Fitting an antibody to a thioesterase surface

The site on this thioesterase, from an unclassified Rhizobium, posed a problem of mixed chemistry. Its strands placed greasy valines among polar side chains and positively charged lysines, with a helix and a glycine-rich loop nearby. A binder had to cover the nonpolar patches while compensating any polar groups it took away from water.

The target sequence was: MGHMNVQYYVAAFDQAMWHLVHALGYRTEWQKERGEGWADVQHNVSFSKELAVGSLFYVESAVSNIGGKSLTSFHRLYNINGELSASNEIKSVYFDLVERKGLVLPDEIRLNAEKHLEHKKLPGN

The starting antibody, a pair of heavy and light variable domains, was: VH: EVQLQQSGPELEKPGASVKISCKASGYTSDLEFFNWVKQSNGKSLEWIGNIFEDDDFDSYNQKFKGRATLTVDKSSSTAYMQLKSLTSEDSAVYYCARDYEGSPDLAYWGQGTTLTVSS VL: DIQMTQSPASLSASVGETVTITCRASKNILGFLAWYQQKQGKSPQLLVYNANSLAEGVPSRFSGSGSGTQFSLKINSLQPEDFGSYYCQHLVQPPYTFGGGTKLEIK

The predicted pose of the binder on its target:
């Protein structure tokens, strides 16, 4: 019974990442049509408050860094009361699914990622 | 299939520095980190850190931060670990390892490099 | 840092027996756990990833289980080639710490 919480977190962050890349202009059809996809190469997960099985939640996602072939994104999962349950910093690479090589981000995706970066206010360094 | 070839054994004195290399060949992907792992007394494994070949992603175990420096020569697919201010506690076998496509699991391991630090 | 507590530190078993090795995490790591086998004088080799998925070429007599903070590696019908050392490692966030290891000796 308690093990369902783990499944919720994994599924939620995975789905959030797909929503983010689609918001940036990626389309699932590109997997078959272009052989292009995404690989999450690193996760940094922190847990704050446990979710019960069947709990409602939402995820806020933002781009925190843009590389030549890569994105760093930050995802916060909240319960319906607005309490932070977990966060995940994900490093992802755009890549050729056939050759299994990193690819430079398409121009549309890079431009849209910059807009998502603009909506996330970063602390002054 | 990835092959990781490490540099040979090192013998050093306390206070010195050492640089160990790890050359990757035969890989089918460039989506993996180079990881470094220390094995003490043939038993204890400690993760030292990792570094990504194409973009400047790196992470260090705090225990080794400031003493270990990880670098990559992208043109030769060779990772390096430099360890400075050596003590006898640094005597160990050092492994490089690469993860598996989008998973941080250490799927491929080098043969190990033995470092001996003695007076 | 997340601490990984592995037990037992050593065990002896006969060929054909079933053994179980456990690993506990000091914090919730979901299913981000790997198991490695290291035979004497060789590099570690990945056995299990994501807590319960067998790596390529690993015999089905190996199985991993668990989630959250409690994990197990089970070896059914122990074979002579299975003796050596076994390590767990969490992979939820850096630093990716290892358990202390379990030395499996064949009687």
């Amino acid at each position: 019974m308690g093990h369902m919480n783990v499944q919720y977190y994994v599924a939620a962050f995975d789905q959030a990442m797909w929503h983010l890349v689609h918001a940036l202009g990626y389309r699932t059809e590109w997997q078959k049509e272009r052989g292009e996809g995404w690989a999450d190469v690193q996760h940094n997960v922190s847990f704050s408050k446990e979710l019960a099985v069947g709990s409602l939640f939402y995820v806020e996602s933002a781009v925190s860094n843009i590389g030549g072939k890569s994105l760093t994104s930050f995802h916060r999962l909240y319960n319906i009361n607005g309490e932070l349950s977990a966060s995940n910093e994900i490093k992802s690479v755009y890549f050729d699914l056939v050759e299994r090589k990193g690819l430079v981000l398409p121009d549309e995706i890079r431009l849209n990622a910059e807009k998502h970066l603009e909506h996330k206010k970063l602390p002054g360094n | 299939e990835v092959q990781l070839q490490q540099s040979g054994p090192e013998l050093e004195k306390p206070g010195a520095s050492v640089k160990i290399s790890c050359k990757a060949s035969g890989y089918t992907s460039d989506l993996e980190f180079f990881n470094w792992v220390k094995q003490s007394n043939g038993k204890s494994l400690e993760w030292i850190g990792n570094i990504f070949e194409d973009d400047d992603f790196d992470s260090y175990n705090q225990k080794f931060k400031g003493r270990a420096t990880l670098t990559v020569d992208k043109s030769s697919s060779t990772a390096y670990m430099q360890l400075k201010s050596l003590t006898s506690e640094d005597s160990a076998v050092y492994y490089c390892a690469r993860d598996y496509e989008g998973s941080p699991d250490l799927a491929y391991w080098g043969q190990g490099t033995t470092l001996t630090v003695s007076s | 840092d997340i601490q990984m507590t592995q037990s037992p530190a050593s065990l002896s078993a006969s060929v054909g027996e079933t053994v179980t090795i456990t690993c506990r995490a000091s914090k919730n790591i979901l299913g981000f756990l790997a198991w490695y086998q290291q035979k004497q004088g060789k590099s570690p080799q990945l056995l299990v990833y994501n807590a319960n998925s067998l790596a390529e070429g690993v015999p089905s007599r190996f199985s991993g289980s668990g989630s959250g903070t409690q994990f197990s590696l089970k070896i059914n019908s122990l074979q002579p080639e299975d003796f050596g050392s076994y390590y767990c490692q969490h992979l939820v966030q850096p630093p990716y710490t290892f358990g202390g290891g379990t030395k499996l000796e064949i009687k």

Residues are numbered sequentially along each chain. All structures and binding changes came from a model's assessment of each interface, and none was measured. Each mutant was built on the baseline, the best design up to that point, and compared with it.

The first mutant combined heavy Phe52 to Leu with light Tyr96 to Leu, and predicted affinity fell sharply. Heavy Phe52 had rested against target Val41 and Val93, while light Tyr96 had grazed target Gln42 and His43. With both rings gone, the model could not place the antibody reliably, and neither substitution could be blamed alone.

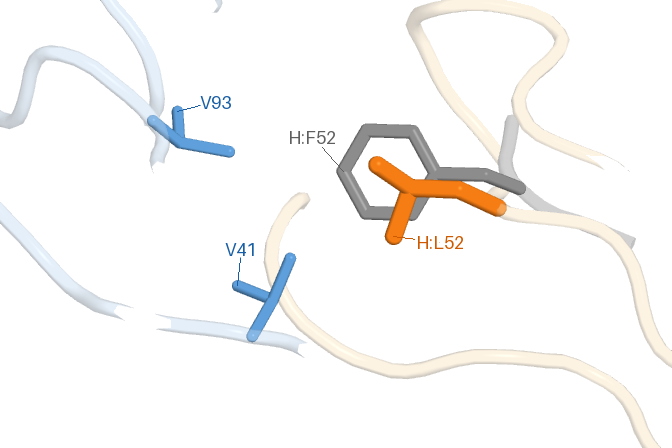
Heavy Phe52 to Leu beside target Val41 and Val93, with the old side chain gray, the new one orange and target residues blue. The close-ups each come from a single predicted structure, whose polar contacts are dashed; the text follows the consensus of the predictions, so the two can differ.

Light Val92 to Tyr made predicted binding much weaker. The valine had packed against target Val45, and their backbones had shared a hydrogen bond. No dependable complex emerged with tyrosine, perhaps because its bulk prevented such a close approach.

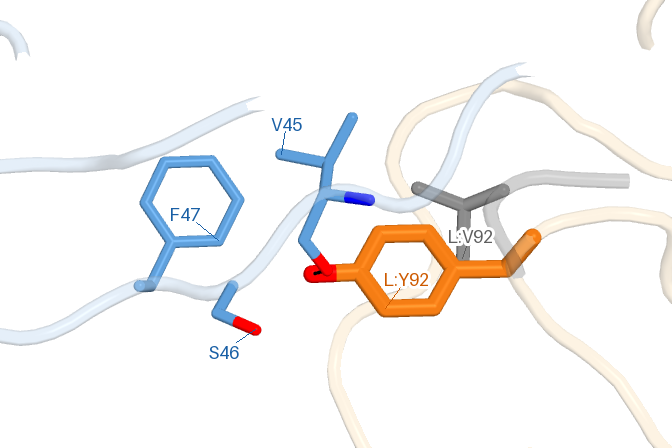
Light Val92 to Tyr beside target Val45, Ser46 and Phe47.

With heavy Asp58 to Thr, predicted affinity increased, and this mutant became the baseline. Neither residue touched the target consistently, so the effect was presumably indirect. Heavy Phe33 and Phe52 gained packing on target Lys91, and heavy Phe52 also reached target Ser70. Meanwhile, heavy Asp30 left target Lys101 and Gly102, and heavy Asp54 lost its salt bridge to target Lys69.

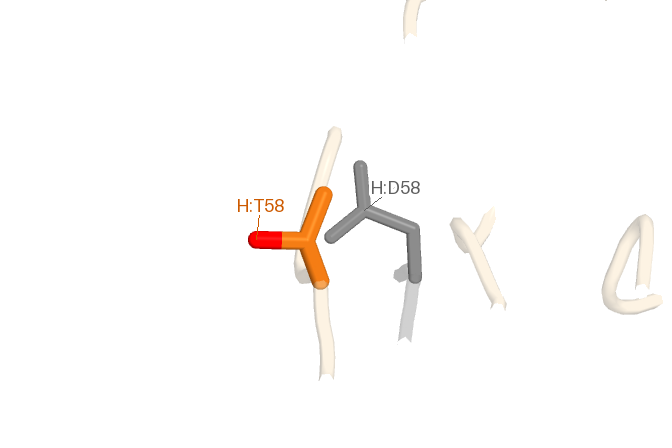
Heavy Asp58 to Thr, with no target residue close enough to draw.

Heavy Ser29 to Thr, Asn50 to Leu and Phe52 to Tyr together produced a large fall in predicted affinity. Heavy position 29 lost its faint contacts, and position 50 still only brushed target Gln42. The tyrosine kept the packing on target Ser70 and Lys91 but lost Val41 and Val93. Its hydroxyl may have suited that nonpolar patch poorly, though the other substitutions could have contributed.

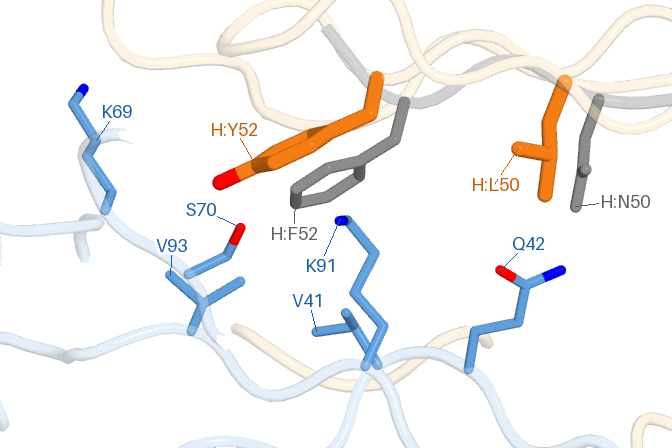
Heavy Phe52 to Tyr and Asn50 to Leu near target Val41, Gln42, Lys91 and Val93.

Light Asn28 to Thr left predicted affinity essentially unchanged. Threonine lay against target Phe47 as asparagine had, suggesting that the amide was dispensable. The baseline kept asparagine.

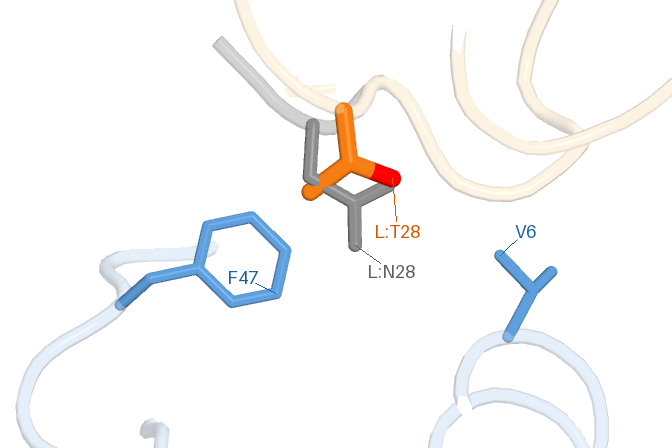
Light Asn28 to Thr near target Val6 and Phe47.

Predicted binding also held level with light Asn28 to Ser, which was not retained. The smaller serine only skimmed target Val6 and Phe47, so packing from this position apparently contributed little.

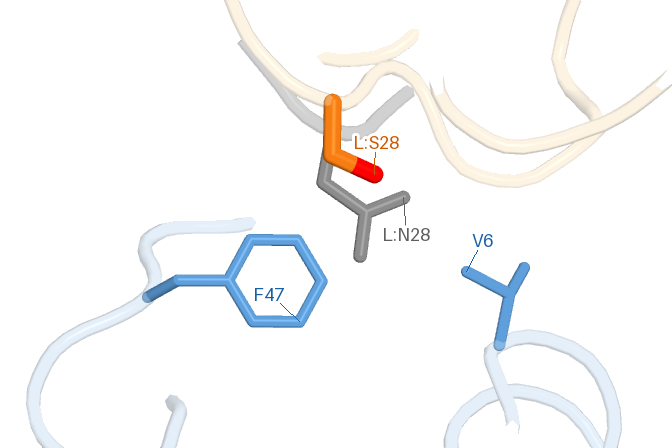
Light Asn28 to Ser near target Val6 and Phe47.

The next mutant paired heavy Phe57 to Glu with light Gly31 to Tyr, and predicted binding was stronger. Where phenylalanine had leaned on target Lys91, glutamate formed a salt bridge with it. Where glycine had scarcely reached target Val6, tyrosine covered both Val6 and Val10 on the helix. Either could explain the gain, which came despite lost contacts with target Arg100 and Gln42. Both substitutions entered the baseline.

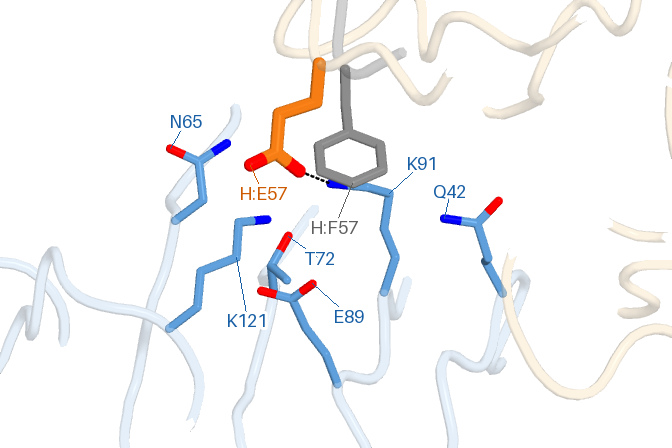
Heavy Phe57 to Glu near target Asn65, Thr72 and Lys91.

Heavy Asp54 to Pro decreased predicted affinity. The aspartate had nestled against the target's Gly67 to Lys69 loop, hydrogen bonding to the backbone of Gly68, Lys69 and Ser70 and to the Ser70 side chain. Proline, lacking a carboxylate to accept such bonds, made no lasting contact, and neighboring heavy Asp55 lost its bond to target Asn65.

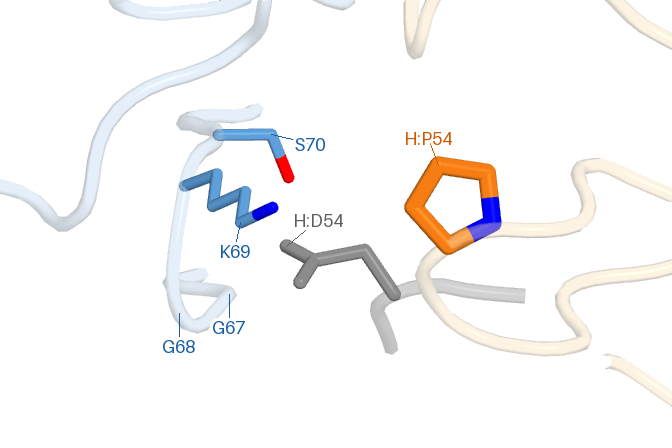
Heavy Asp54 to Pro beside target Gly67, Gly68, Lys69 and Ser70.

Predicted affinity dropped steeply with heavy Phe33 to Glu. The ring had packed against target Val41, Gln42 and Lys91, and its replacement yielded no trustworthy arrangement. Even with a lysine nearby, a carboxylate was probably a poor substitute for a broad nonpolar face.

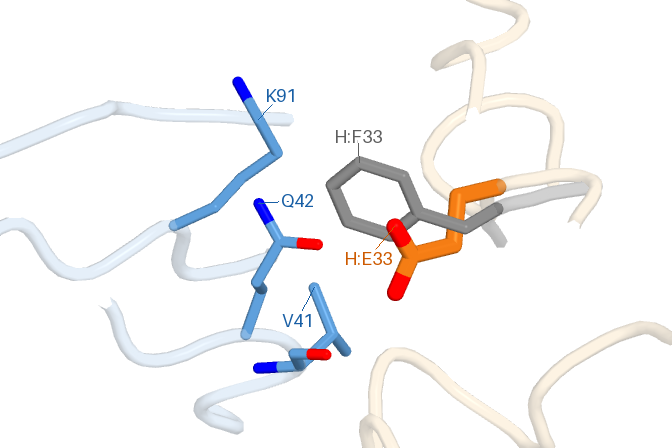
Heavy Phe33 to Glu, laid onto the earlier design's pose, near target Val41, Gln42 and Lys91.

Combining heavy Phe52 to Leu, heavy Asp99 to Leu and light Phe32 to Val gave weaker predicted binding. Heavy Leu52 lost target Val41 and only grazed Ser70 and Lys91. Heavy position 99 gave up a marginal touch on target Val41, and light Val32 fell short of target His43. New contacts with target Arg100 and Phe95 apparently did not compensate, although the loss could not be assigned to any single substitution.

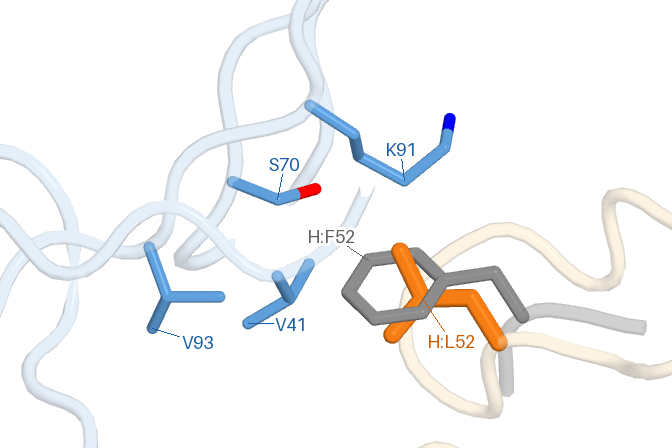
Heavy Phe52 to Leu near target Val41, Ser70, Lys91 and Val93.

Heavy Leu31 to Val raised predicted affinity and was carried forward. Valine preserved the packing on target Val93 and Gly102 and added Lys69. The shorter, branched side chain may have fitted more snugly beside the target loop.

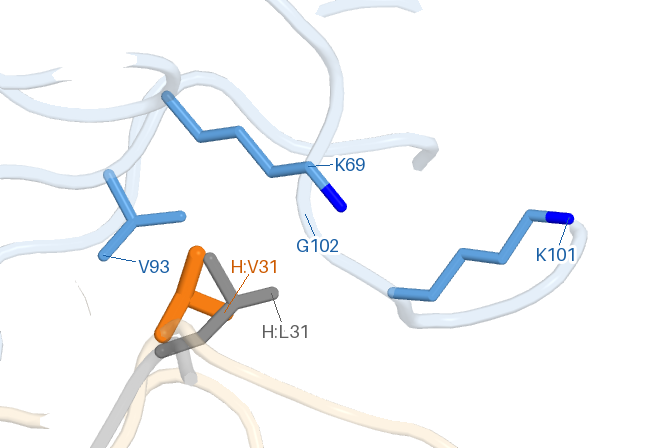
Heavy Leu31 to Val among target Lys69, Val93, Lys101 and Gly102.

Predicted affinity rose with heavy Glu53 to Pro, Ser103 to Glu and Pro104 to Ala, which together joined the baseline. Their own contacts did not explain why: heavy position 53 stayed clear of the target, while 103 and 104 drew back from target Val41. Elsewhere, heavy Asn50 gained a hydrogen bond to target Gln42 and heavy Val31 left target Gly102, hinting that the antibody's loops had settled differently.

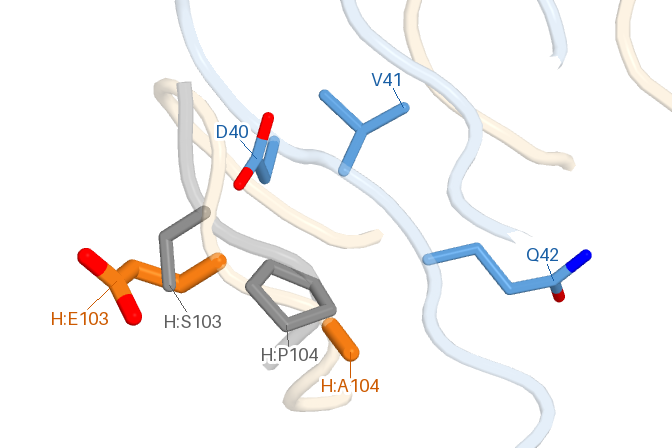
Heavy Pro104 to Ala and Ser103 to Glu near target Asp40, Val41 and Gln42.

Light Pro94 to Leu made no appreciable difference to predicted affinity and was set aside. Leucine still packed on target Asn44 and added a hydrogen bond to it through its own backbone. Light Gln93 gained a bond to target Ser46, but packing on target Val6, Asn44 and Val45 from other light residues slipped, so the changes may have cancelled.

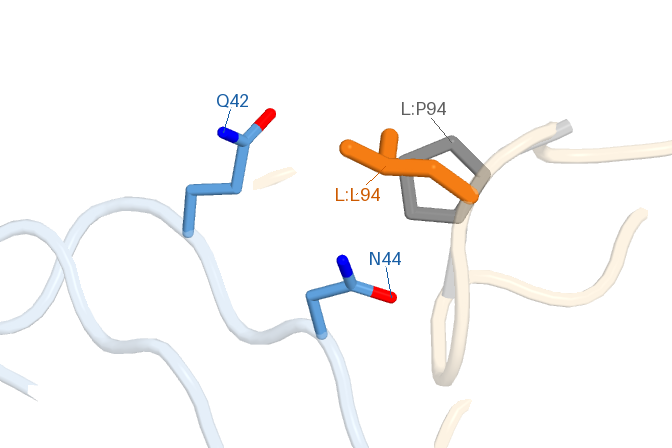
Light Pro94 to Leu near target Gln42 and Asn44.

For heavy Asp55 to Tyr, predicted binding was far weaker. Aspartate had hydrogen bonded to target Asn65 and formed a salt bridge with Lys91. Tyrosine removed the charge and added bulk, either of which might explain why the model found no convincing complex.

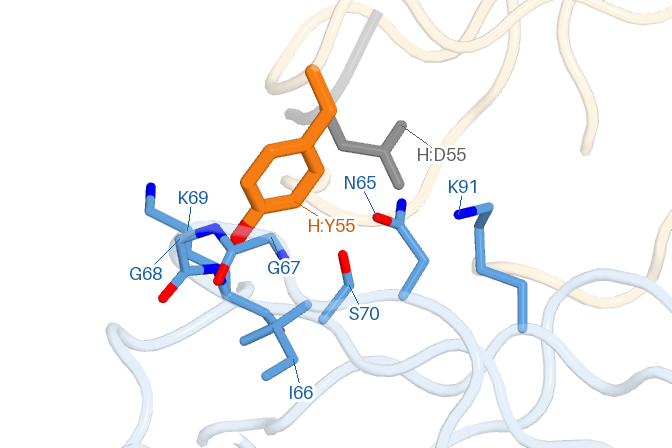
Heavy Asp55 to Tyr, laid onto the earlier design's pose, near target Asn65, Ser70 and Lys91.

Heavy Asp54 to Ser with heavy Glu57 to Asp lowered predicted affinity. The shorter acid at 57 retained the salt bridge to target Lys91, whereas serine lost the hydrogen bonds to the target loop and merely brushed Lys69. That made heavy position 54 the likelier cause, consistent with the proline result, though this mutant did not isolate it.

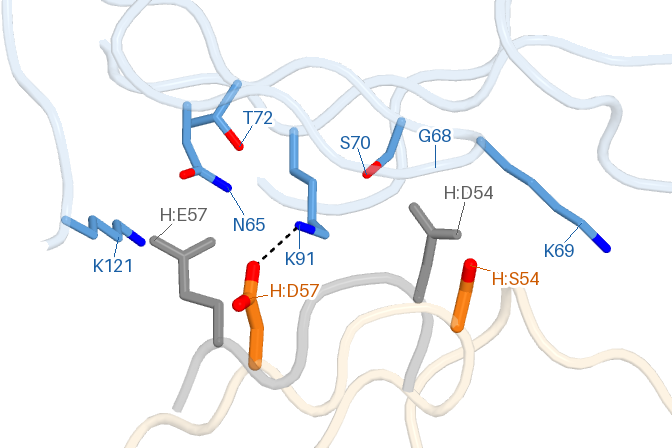
Heavy Asp54 to Ser and Glu57 to Asp near target Gly68, Lys69, Ser70 and Lys91.

With light Phe32 to Leu, predicted affinity stayed about the same, and the baseline stood. Leucine packed on target His43 as the ring had, and as valine earlier had not, suggesting that reach mattered more than aromaticity for this contact.

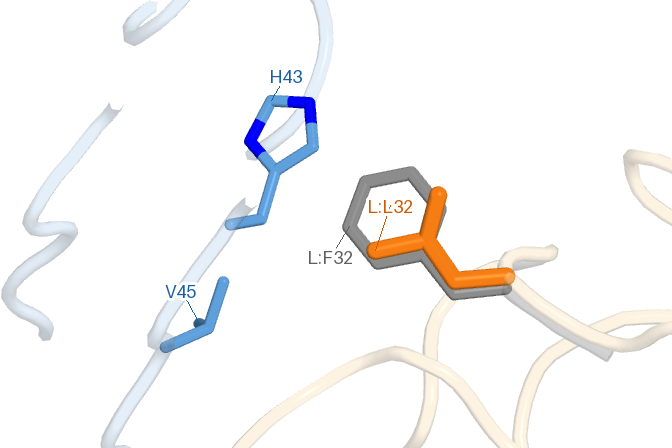
Light Phe32 to Leu near target His43 and Val45.

The best design overall carried heavy Leu31 to Val, Glu53 to Pro, Phe57 to Glu, Asp58 to Thr, Ser103 to Glu and Pro104 to Ala, along with light Gly31 to Tyr. Its interface was modelled with confidence, and its predicted binding was much stronger than at the start.

Its sequence was: VH: EVQLQQSGPELEKPGASVKISCKASGYTSDVEFFNWVKQSNGKSLEWIGNIFPDDDETSYNQKFKGRATLTVDKSSSTAYMQLKSLTSEDSAVYYCARDYEGEADLAYWGQGTTLTVSS VL: DIQMTQSPASLSASVGETVTITCRASKNILYFLAWYQQKQGKSPQLLVYNANSLAEGVPSRFSGSGSGTQFSLKINSLQPEDFGSYYCQHLVQPPYTFGGGTKLEIK

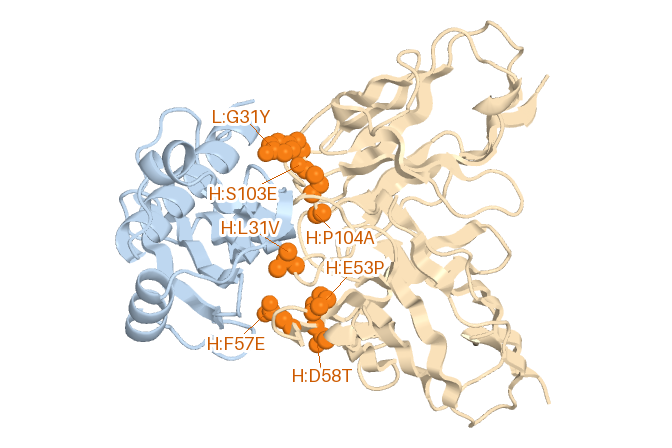
The final complex, with the target pale blue, the antibody pale orange and side chains that differ from the start as orange spheres.

So what did this target want? The predictions favored a nonpolar center with acids beside it. Heavy Phe33 and Phe52 covered target Val41 and Lys91, while compact heavy Val31 met target Val93 and Lys69. Heavy Asp54 hydrogen bonded to the target loop leading into Ser70, and heavy Asp55 and Glu57 paired with target Lys91.

On the light chain, the predictions favored a small residue like Val92, with its backbone bonded to target Val45, and a side chain at 32 long enough to reach target His43. Light Leu30 and Tyr31 covered the target's helix, though the tyrosine was only tested alongside heavy Glu57. Light positions 28 and 94 tolerated the substitutions tried.

The predictions argued against a charge at heavy 33, a bulky ring at heavy 55 or light 92, and giving up heavy Asp54. Every mutant that replaced heavy Phe52 also fared worse, though each carried other substitutions.